# Fitting a minibinder to a helical surface of an mCpol domain

A surface that mixes aromatic rings with acidic side chains poses a chemical problem: a binder must cover the rings without burying charges that have no partner. The target here, an mCpol domain-containing protein from Actinomadura, presents such a surface on its helices.

Target sequence: MMYAHFDGDDIGPKLELMLLDDDDDSARSYSHSISQALAWVREYMTNKGATVVVAGGDDLVARWPSNFVTIDDIEYMRSGFFETCGRTLSVGVGSRASEAASNLRRAKLQGKNQIVSAVVSFNQG

Starting minibinder, 90 residues: SVLDRAYEVIKEEVKKYPDLEAEKDTNFPIPGVLVIKLRSKKTGKENYALLGLKQTREEYSDLIKNDDDLVAFMAERFKEYAERFLRRNQ

Backbone model:
């Protein structure tokens, strides 16, 4: 069983700036695009046979049996998220939810916009 | 459109890869994005190439002067996807 924790990078700060600038139209469009990007990632994961464990406003936790979702699938979802909303997506992957969360934290601390996984067979493709 | 033009170029590029099938995929549409489903004729394994205008503009920002440049860079990115896909799945 594999787990991934997906988290949008710098989602809140960008929205906050739009609101500080009184740009309601941009804030609405941006907020909608984040929701669309996460919905698209959820739909892709479900189609691959994954189970969505948690769906937040800017993050997602999913699980799947080994080999249902590959590192190429994760890169595909990161690209689609960026194309949909203009923000990058960091991902932590592990054999448990706690390991995926820890790897996501590492991805965030290492500069964001990356996948971190300790599972050798997943990283090799 | 730029996406339609890019797809026409990609169809010609696919001919250079005898073990590769590639076709436009519309199951998970994203505005400004061309999605190509890749399939290995040897293994039957499949994956996706996601070719987006936003990412292309960001990666090649100072080199893009017109739509022809966008089409060319999207086709180059497809080649990277195709070569990586065949390397990993054959």
């Amino acid at each position: 069983m594999m787990y991934a924790h997906f988290d949008g990078d710098d989602i809140g700060p960008k929205l906050e700036l739009m609101l500080l600038d009184d740009d309601d139209d941009s804030a609405r469009s941006y907020s909608h695009s984040i929701s669309q990007a996460l919905a698209w990632v959820r739909e892709y994961m479900t189609n691959k046979g994954a189970t969505v464990v948690v769906a937040g406003g800017d993050d997602l936790v999913a699980r799947w049996p080994s080999n249902f979702v590959t590192i190429d699938d994760i890169e595909y979802m990161r690209s689609g998220f960026f194309e949909t909303c203009g923000r990058t997506l960091s991902v932590g992957v592990g054999s448990r939810a706690s390991e995926a969360a820890s790897n996501l934290r590492r991805a965030k601390l290492q500069g964001k916009n990356q996948i971190v996984s300790a599972v050798v067979s997943f990283n090799q493709g | 459109s730029v996406l339609d033009r890019a797809y026409e170029v990609i169809k010609e590029e696919v001919k250079k890869y005898p073990d590769l099938e590639a076709e436009k995929d519309t199951n998970f549409p994203i505005p400004g994005v061309l999605v190509i489903k890749l399939r290995s004729k040897k293994t039957g394994k499949e994956n996706y190439a996601l070719l987006g205008l936003k990412q292309t503009r960001e990666e090649y920002s100072d080199l893009i002067k017109n739509d022809d440049d966008l089409v060319a860079f999207m086709a180059e990115r497809f080649k990277e996807y195709a070569e990586r896909f065949l390397r990993r799945n054959q």

All structures and effects on binding are computed, so treat them as plausible guesses rather than measurements. Every replacement is in the binder, and each mutant is compared with the template, the best design so far.

## The sheet and its neighbours

Does proline in place of Leu50 compromise recognition of the target?

Result: No, predicted recognition improves greatly. On strand 3, leucine touches target Tyr76 and Ser79; proline keeps both and adds Gly80 and Glu83. Its compact ring may let the sheet sit closer to the target helix. This mutant becomes the template.

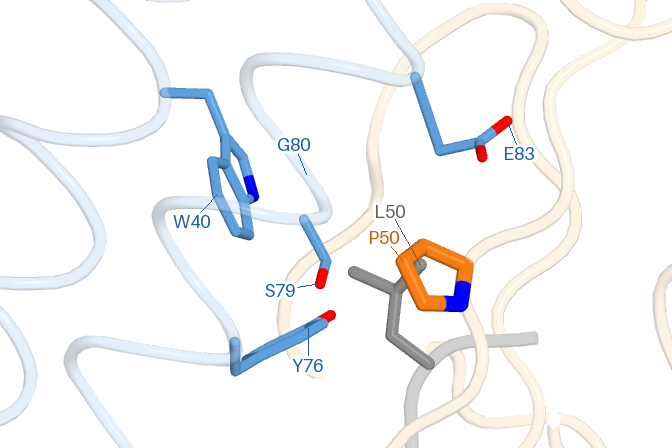
Proline (orange) in place of Leu50 (gray), with target Tyr76, Ser79, Gly80 and Glu83 in blue. These views use one predicted model apiece and draw its polar contacts as dashes; a bond that most other predictions lack is treated as absent in the text.

Do glycine in place of Pro50, phenylalanine in place of Leu51 and leucine in place of Gln55 improve binding, or are they a liability?

Result: They are a severe predicted liability. In the template, all three positions lie against target Glu83, Leu51 only marginally, and Gln55 on helix 2 also meets target Phe82. The mutant cannot be placed reliably, and no single replacement can be blamed.

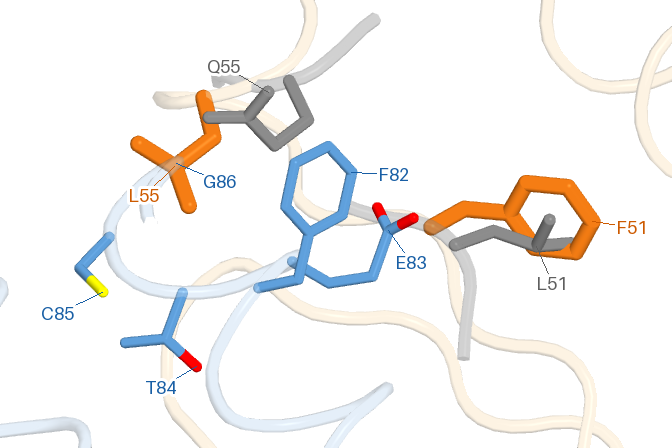
Leucine in place of Gln55 and phenylalanine in place of Leu51, overlaid on the template's pose beside target Phe82 and Glu83.

Say the binder carries serine in place of Pro31, leucine in place of Val33 and glutamine in place of Gly52. Gain, loss, or no real change?

Result: A large predicted loss. Loop residue Pro31 originally touches target Gln36, while Val33 packs against target Glu83 and the backbone of Gly52 hydrogen-bonds to it. No dependable complex emerges to show which disturbance matters.

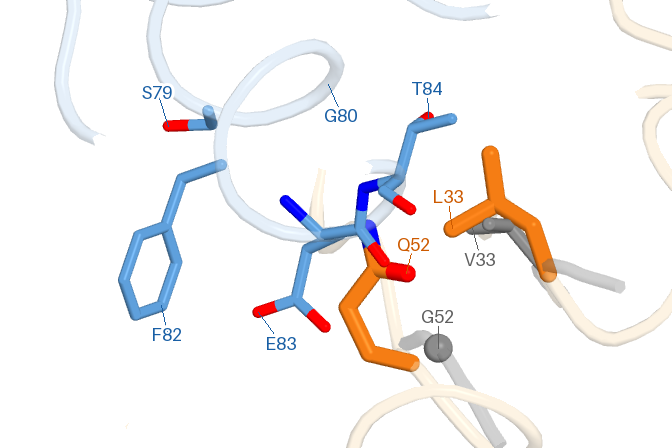
Glutamine in place of Gly52 and leucine in place of Val33, overlaid on the template's pose beside target Glu83 and Thr84.

Could proline in place of Ile30 cost the binder some of its grip?

Result: No, the modelled grip stays much as before. This loop position still covers target Trp40 and trades Thr84 for Gly80. Binder Lys54 gains target Ser33, but binder Pro50 loses target Gly80, so the changes may cancel. The template keeps isoleucine.

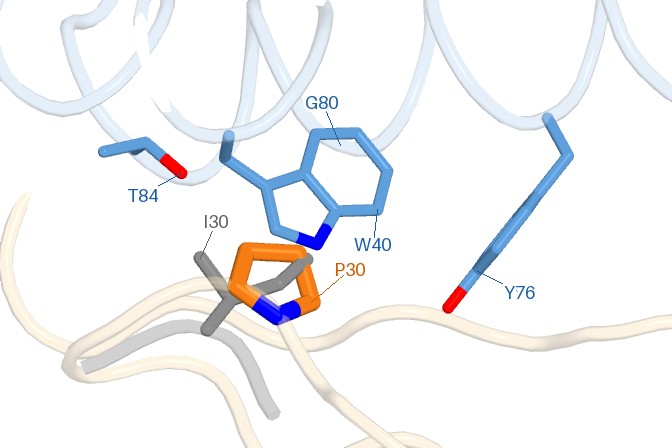
Proline in place of Ile30, with target Trp40, Gly80 and Thr84.

What consequence does isoleucine in place of Pro50 have for binding?

Result: Predicted binding becomes much weaker. Proline's fit against target Tyr76, Ser79, Gly80 and Glu83 gives way to an uncertain placement. Since leucine also trails proline, larger side chains may crowd this spot.

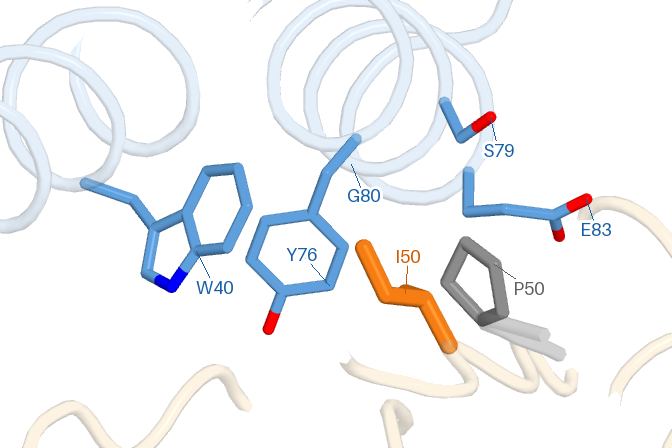
Isoleucine in place of Pro50, with target Tyr76, Ser79, Gly80 and Glu83.

## The flanking helices and the loop

Does the mutant with arginine in place of Tyr48, alanine in place of Gln55 and glutamine in place of Glu58 weaken or strengthen the association?

Result: It strengthens the predicted association. On strand 3, arginine retains tyrosine's contact with target Tyr76 and adds a hydrogen bond to Tyr44. Alanine, like the glutamine it replaces, touches target Phe82 and Glu83. Where Glu58 has no consistent partner, glutamine hydrogen-bonds to target Lys14 and the Gly86 backbone. Binder Lys54 also gains packing, while binder Phe28 loses target Trp40. The new hydrogen bonds plausibly help, but credit cannot be divided. All three replacements enter the template.

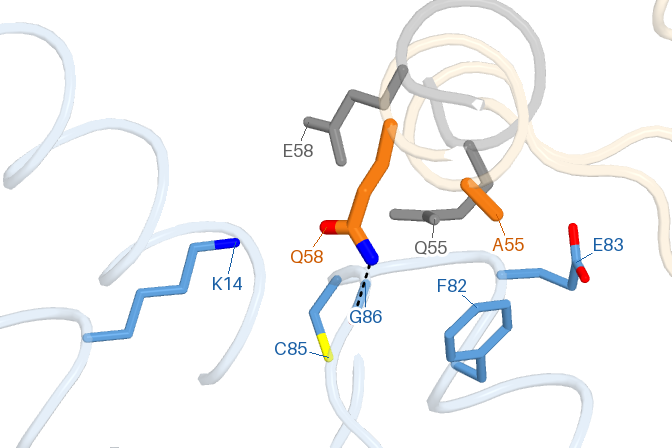
Alanine in place of Gln55 and glutamine in place of Glu58, with target Lys14, Phe82, Glu83 and Gly86.

On this template, does proline in place of Ile30 compromise recognition?

Result: No, predicted recognition improves. Proline again trades target Thr84 for Gly80, but now binder Phe28 regains target Trp40, and binder Pro31 reaches target Trp40 and Thr84. This apparently outweighs Phe28 leaving target Asn47 and Pro50 leaving target Tyr76. A replacement's value can thus depend on its surroundings. Pro30 is carried forward.

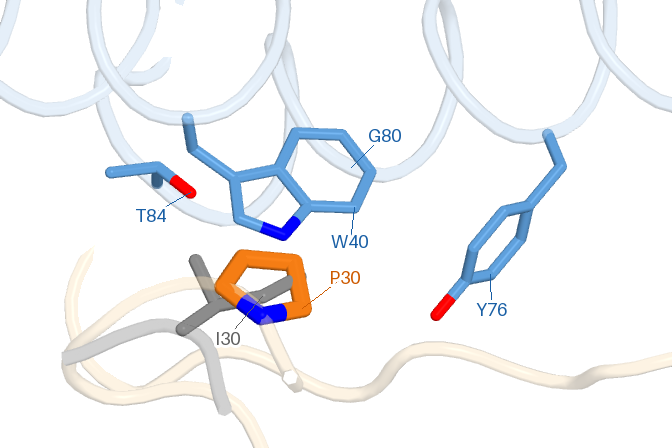
Proline in place of Ile30, with target Trp40, Tyr76, Gly80 and Thr84.

Does histidine in place of Arg77 improve binding, or is it a liability?

Result: It is a predicted liability. From helix 3, arginine forms a salt bridge with target Glu83. Histidine, shorter and mostly uncharged, makes no lasting contact. A hydrogen bond gained between binder Gln58 and target Lys14 apparently fails to compensate.

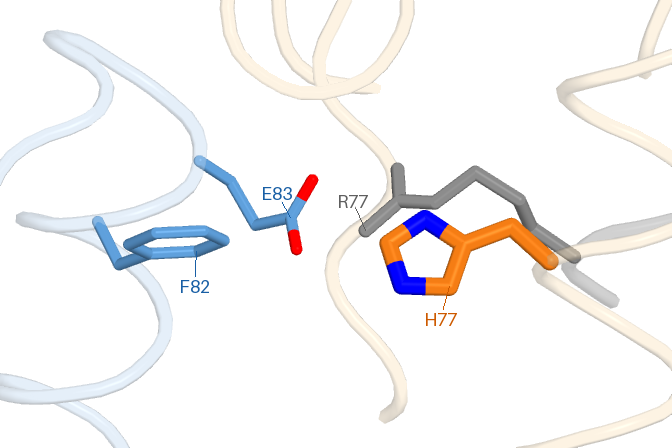
Histidine in place of Arg77, with target Phe82 and Glu83.

Say the binder has isoleucine in place of Pro29, leucine in place of Pro30 and histidine in place of Leu51. Gain, loss, or no real change?

Result: A large computed loss. In the template, Pro29 grazes target Trp40, Pro30 rests on it, and Leu51 brushes target Glu83. The mutant has no trustworthy bound arrangement. Removing the prolines may loosen the loop, though histidine could also be responsible.

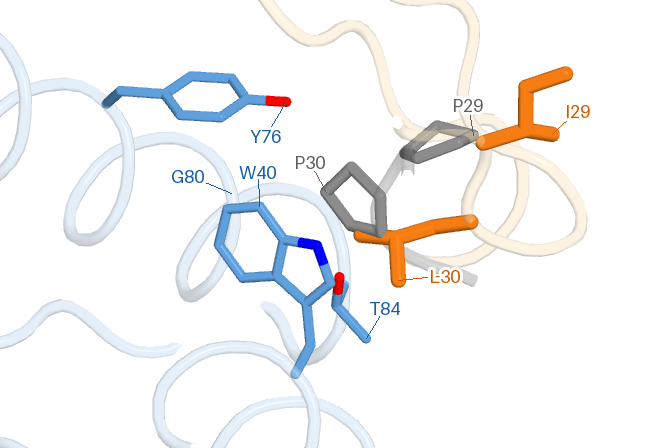
Leucine in place of Pro30 and isoleucine in place of Pro29, with target Trp40 and Gly80.

Could lysine in place of Arg84 cost the binder some grip?

Result: No, the expected grip is about the same. Neither side chain at this helix 3 position engages the target consistently. The template stands.

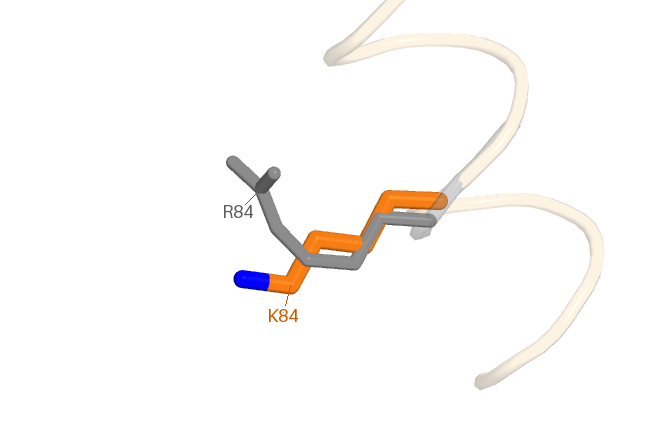
Lysine in place of Arg84, with no target residue near enough to draw.

What consequence do leucine in place of Val35, aspartate in place of Lys54 and lysine in place of Arg77 have?

Result: Predicted binding becomes weaker. Leu35 still touches target Tyr76, and Lys77 preserves the bridge to target Glu83. Lys54 lies along target Ser33, Thr84 and Cys85, whereas aspartate only skims the first two. Binder Arg48 loses a salt bridge to target Asp73, and binder Gln58 shifts from target Gly86 to Lys14 and Cys85. Aspartate is a reasonable suspect, but is not tested alone.

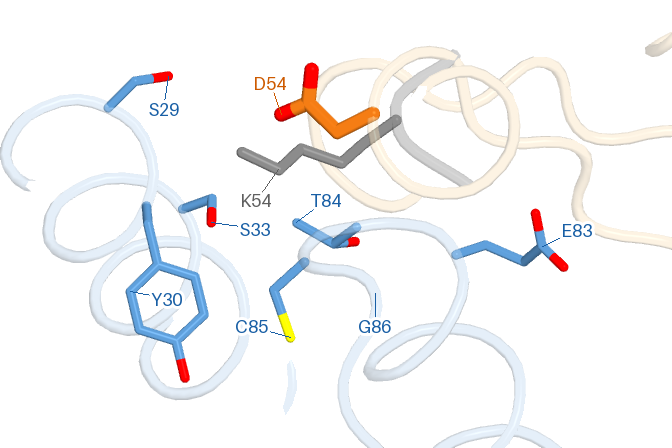
Aspartate in place of Lys54, with target Ser33, Thr84 and Cys85.

Does leucine in place of Phe28 weaken or strengthen the association?

Result: Neither, by prediction. The loop's backbone hydrogen bond to target Trp40 survives, as does contact with Glu43, while other packing moves from Trp40 and Tyr44 to Asn47. The ring seems dispensable, though the template retains it.

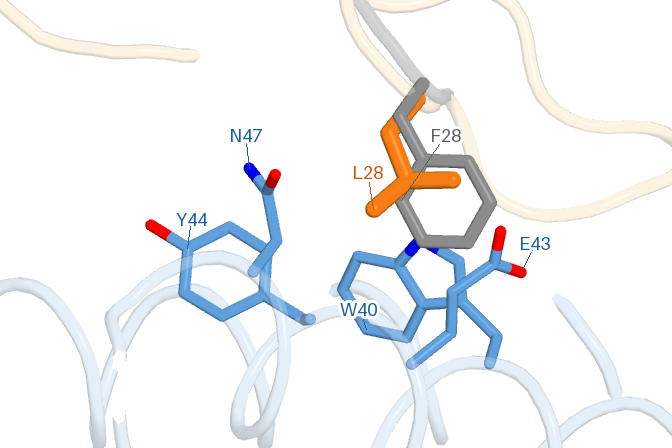
Leucine in place of Phe28, with target Trp40, Glu43, Tyr44 and Asn47.

Does tyrosine in place of Lys54 compromise recognition?

Result: No, predicted recognition is essentially unaffected. Tyrosine keeps lysine's partners and adds target Tyr30 and Gly86. The contacts do not explain why broader packing brings no gain. Lysine stays.

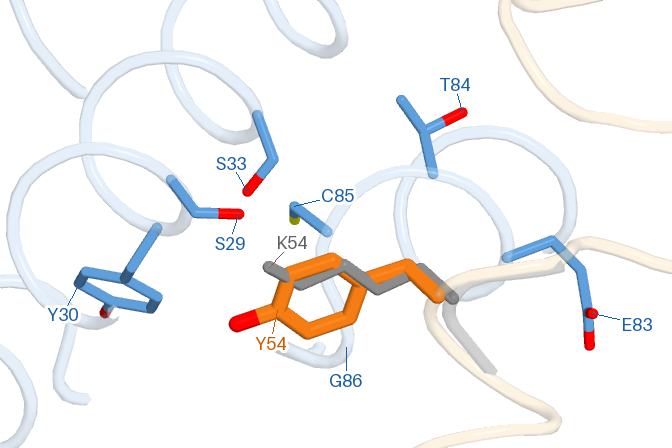
Tyrosine in place of Lys54, with target Tyr30, Ser33 and Gly86.

## Along the target helix from Tyr76 to Cys85

Does histidine in place of Gly52 improve binding, or is it a liability?

Result: It is a major predicted liability. Glycine's backbone, on strand 3, hydrogen-bonds to target Glu83; with histidine, no convincing complex is modelled. There may be no room for a large side chain, which also fits the mutant containing Gln52.

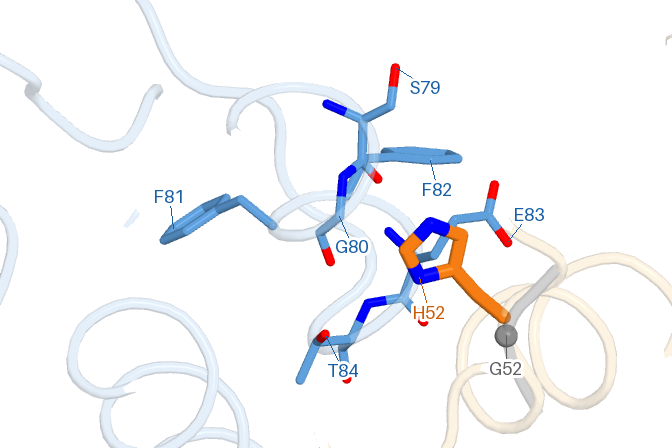
Histidine in place of Gly52, with target Phe82, Glu83 and Thr84.

Say the binder has threonine in place of Val33. Gain, loss, or no real change?

Result: No real change is predicted. On strand 2, threonine keeps target Glu83 but loses Thr84, which gains a hydrogen bond from the backbone of binder Pro31. Its valine-like shape probably explains the tolerance. Valine stays.

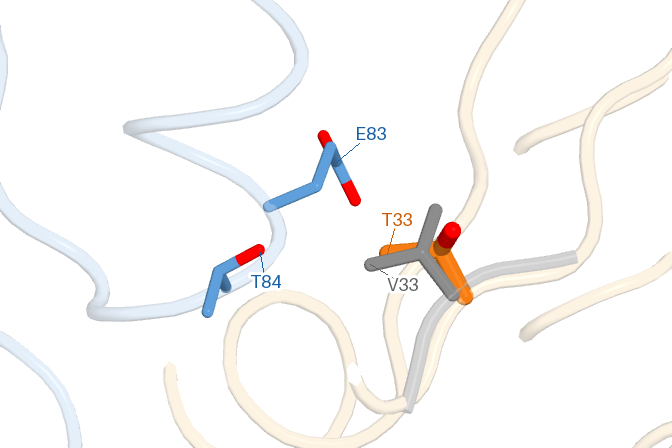
Threonine in place of Val33, with target Glu83 and Thr84.

Could asparagine in place of Lys54 cost the binder some grip?

Result: No, the modelled grip holds about steady. Packing against target Ser33, Thr84 and Cys85 gives way to a hydrogen bond with the Thr84 backbone, apparently an even exchange. The template is unchanged.

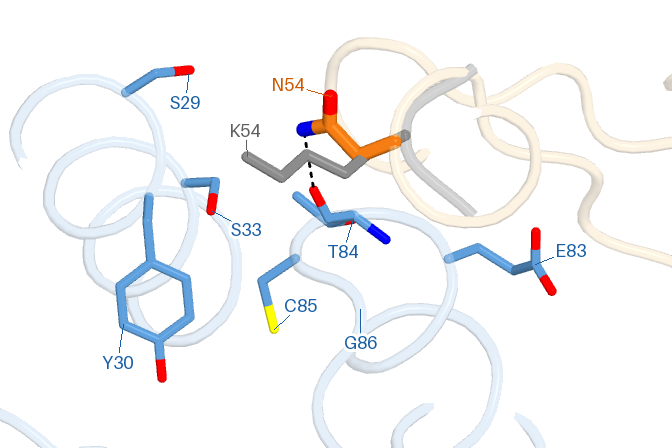
Asparagine in place of Lys54, with target Ser33, Thr84 and Cys85.

What consequence does phenylalanine in place of Val35 have for binding?

Result: Predicted binding becomes far weaker. From strand 2, the ring keeps target Tyr76 and reaches Trp40. However, binder Pro30 loses target Gly80, and binder Pro31 loses target Trp40 and Thr84. The added bulk seems to displace the loop.

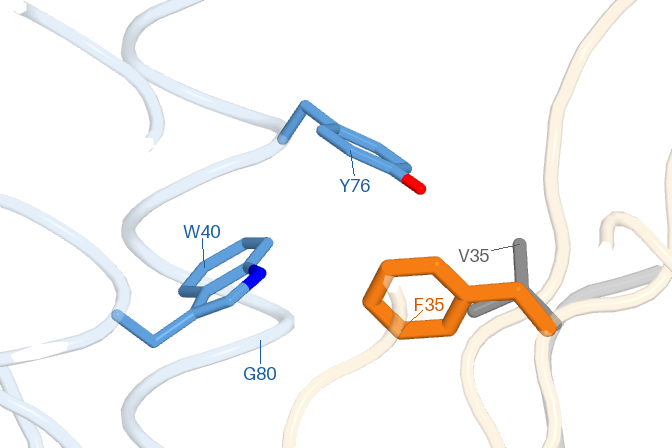
Phenylalanine in place of Val35, with target Trp40, Tyr76 and Gly80.

Does threonine in place of Pro50 weaken or strengthen the association?

Result: Neither, in the model. Threonine keeps target Ser79 and exchanges Glu83 for Tyr76, while binder Arg48 loses its polar links to target Tyr44 and Asp73. Threonine branches like isoleucine but is smaller, suggesting that compactness matters more than proline's ring, although the two are tested on different templates. Proline stays.

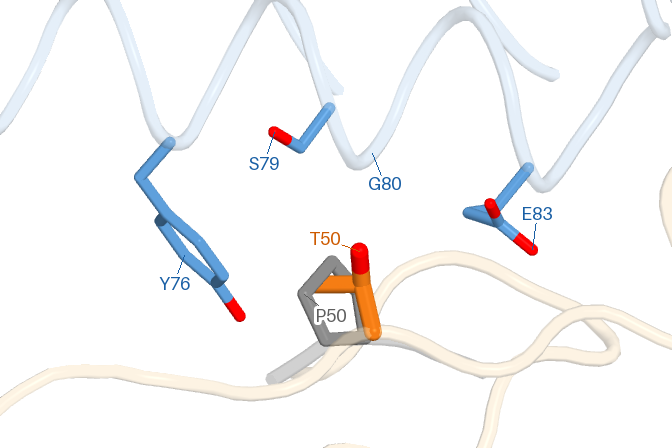
Threonine in place of Pro50, with target Tyr76, Ser79 and Glu83.

## The whole interface

The best design carries Pro30, Arg48, Pro50, Ala55 and Gln58, and is predicted to bind far better than the starting minibinder.

Final sequence: SVLDRAYEVIKEEVKKYPDLEAEKDTNFPPPGVLVIKLRSKKTGKENRAPLGLKATRQEYSDLIKNDDDLVAFMAERFKEYAERFLRRNQ

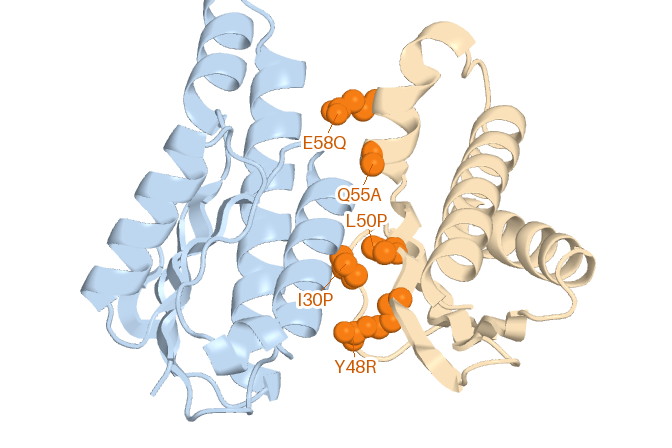
The final complex, with the target pale blue, the binder pale orange and side chains that differ from the start as orange spheres.

The predictions favor compact binder residues against the target helix bearing Tyr76 and Glu83: proline or threonine at 50, glycine at 52, valine at 35, and valine or threonine at 33. They also favor a salt bridge from binder Arg77 to target Glu83, and binder Pro30 and Pro31 over target Trp40, with phenylalanine or leucine at 28. At the edges, binder Arg48, Ala55 and Gln58 are favored as a group, while position 54 accepts lysine, tyrosine or asparagine.

The predictions argue against bulky side chains at binder positions 35, 50 and 52 and against histidine at 77. Aspartate at 54 and removal of the loop prolines deserve caution too, although that evidence comes from combined replacements.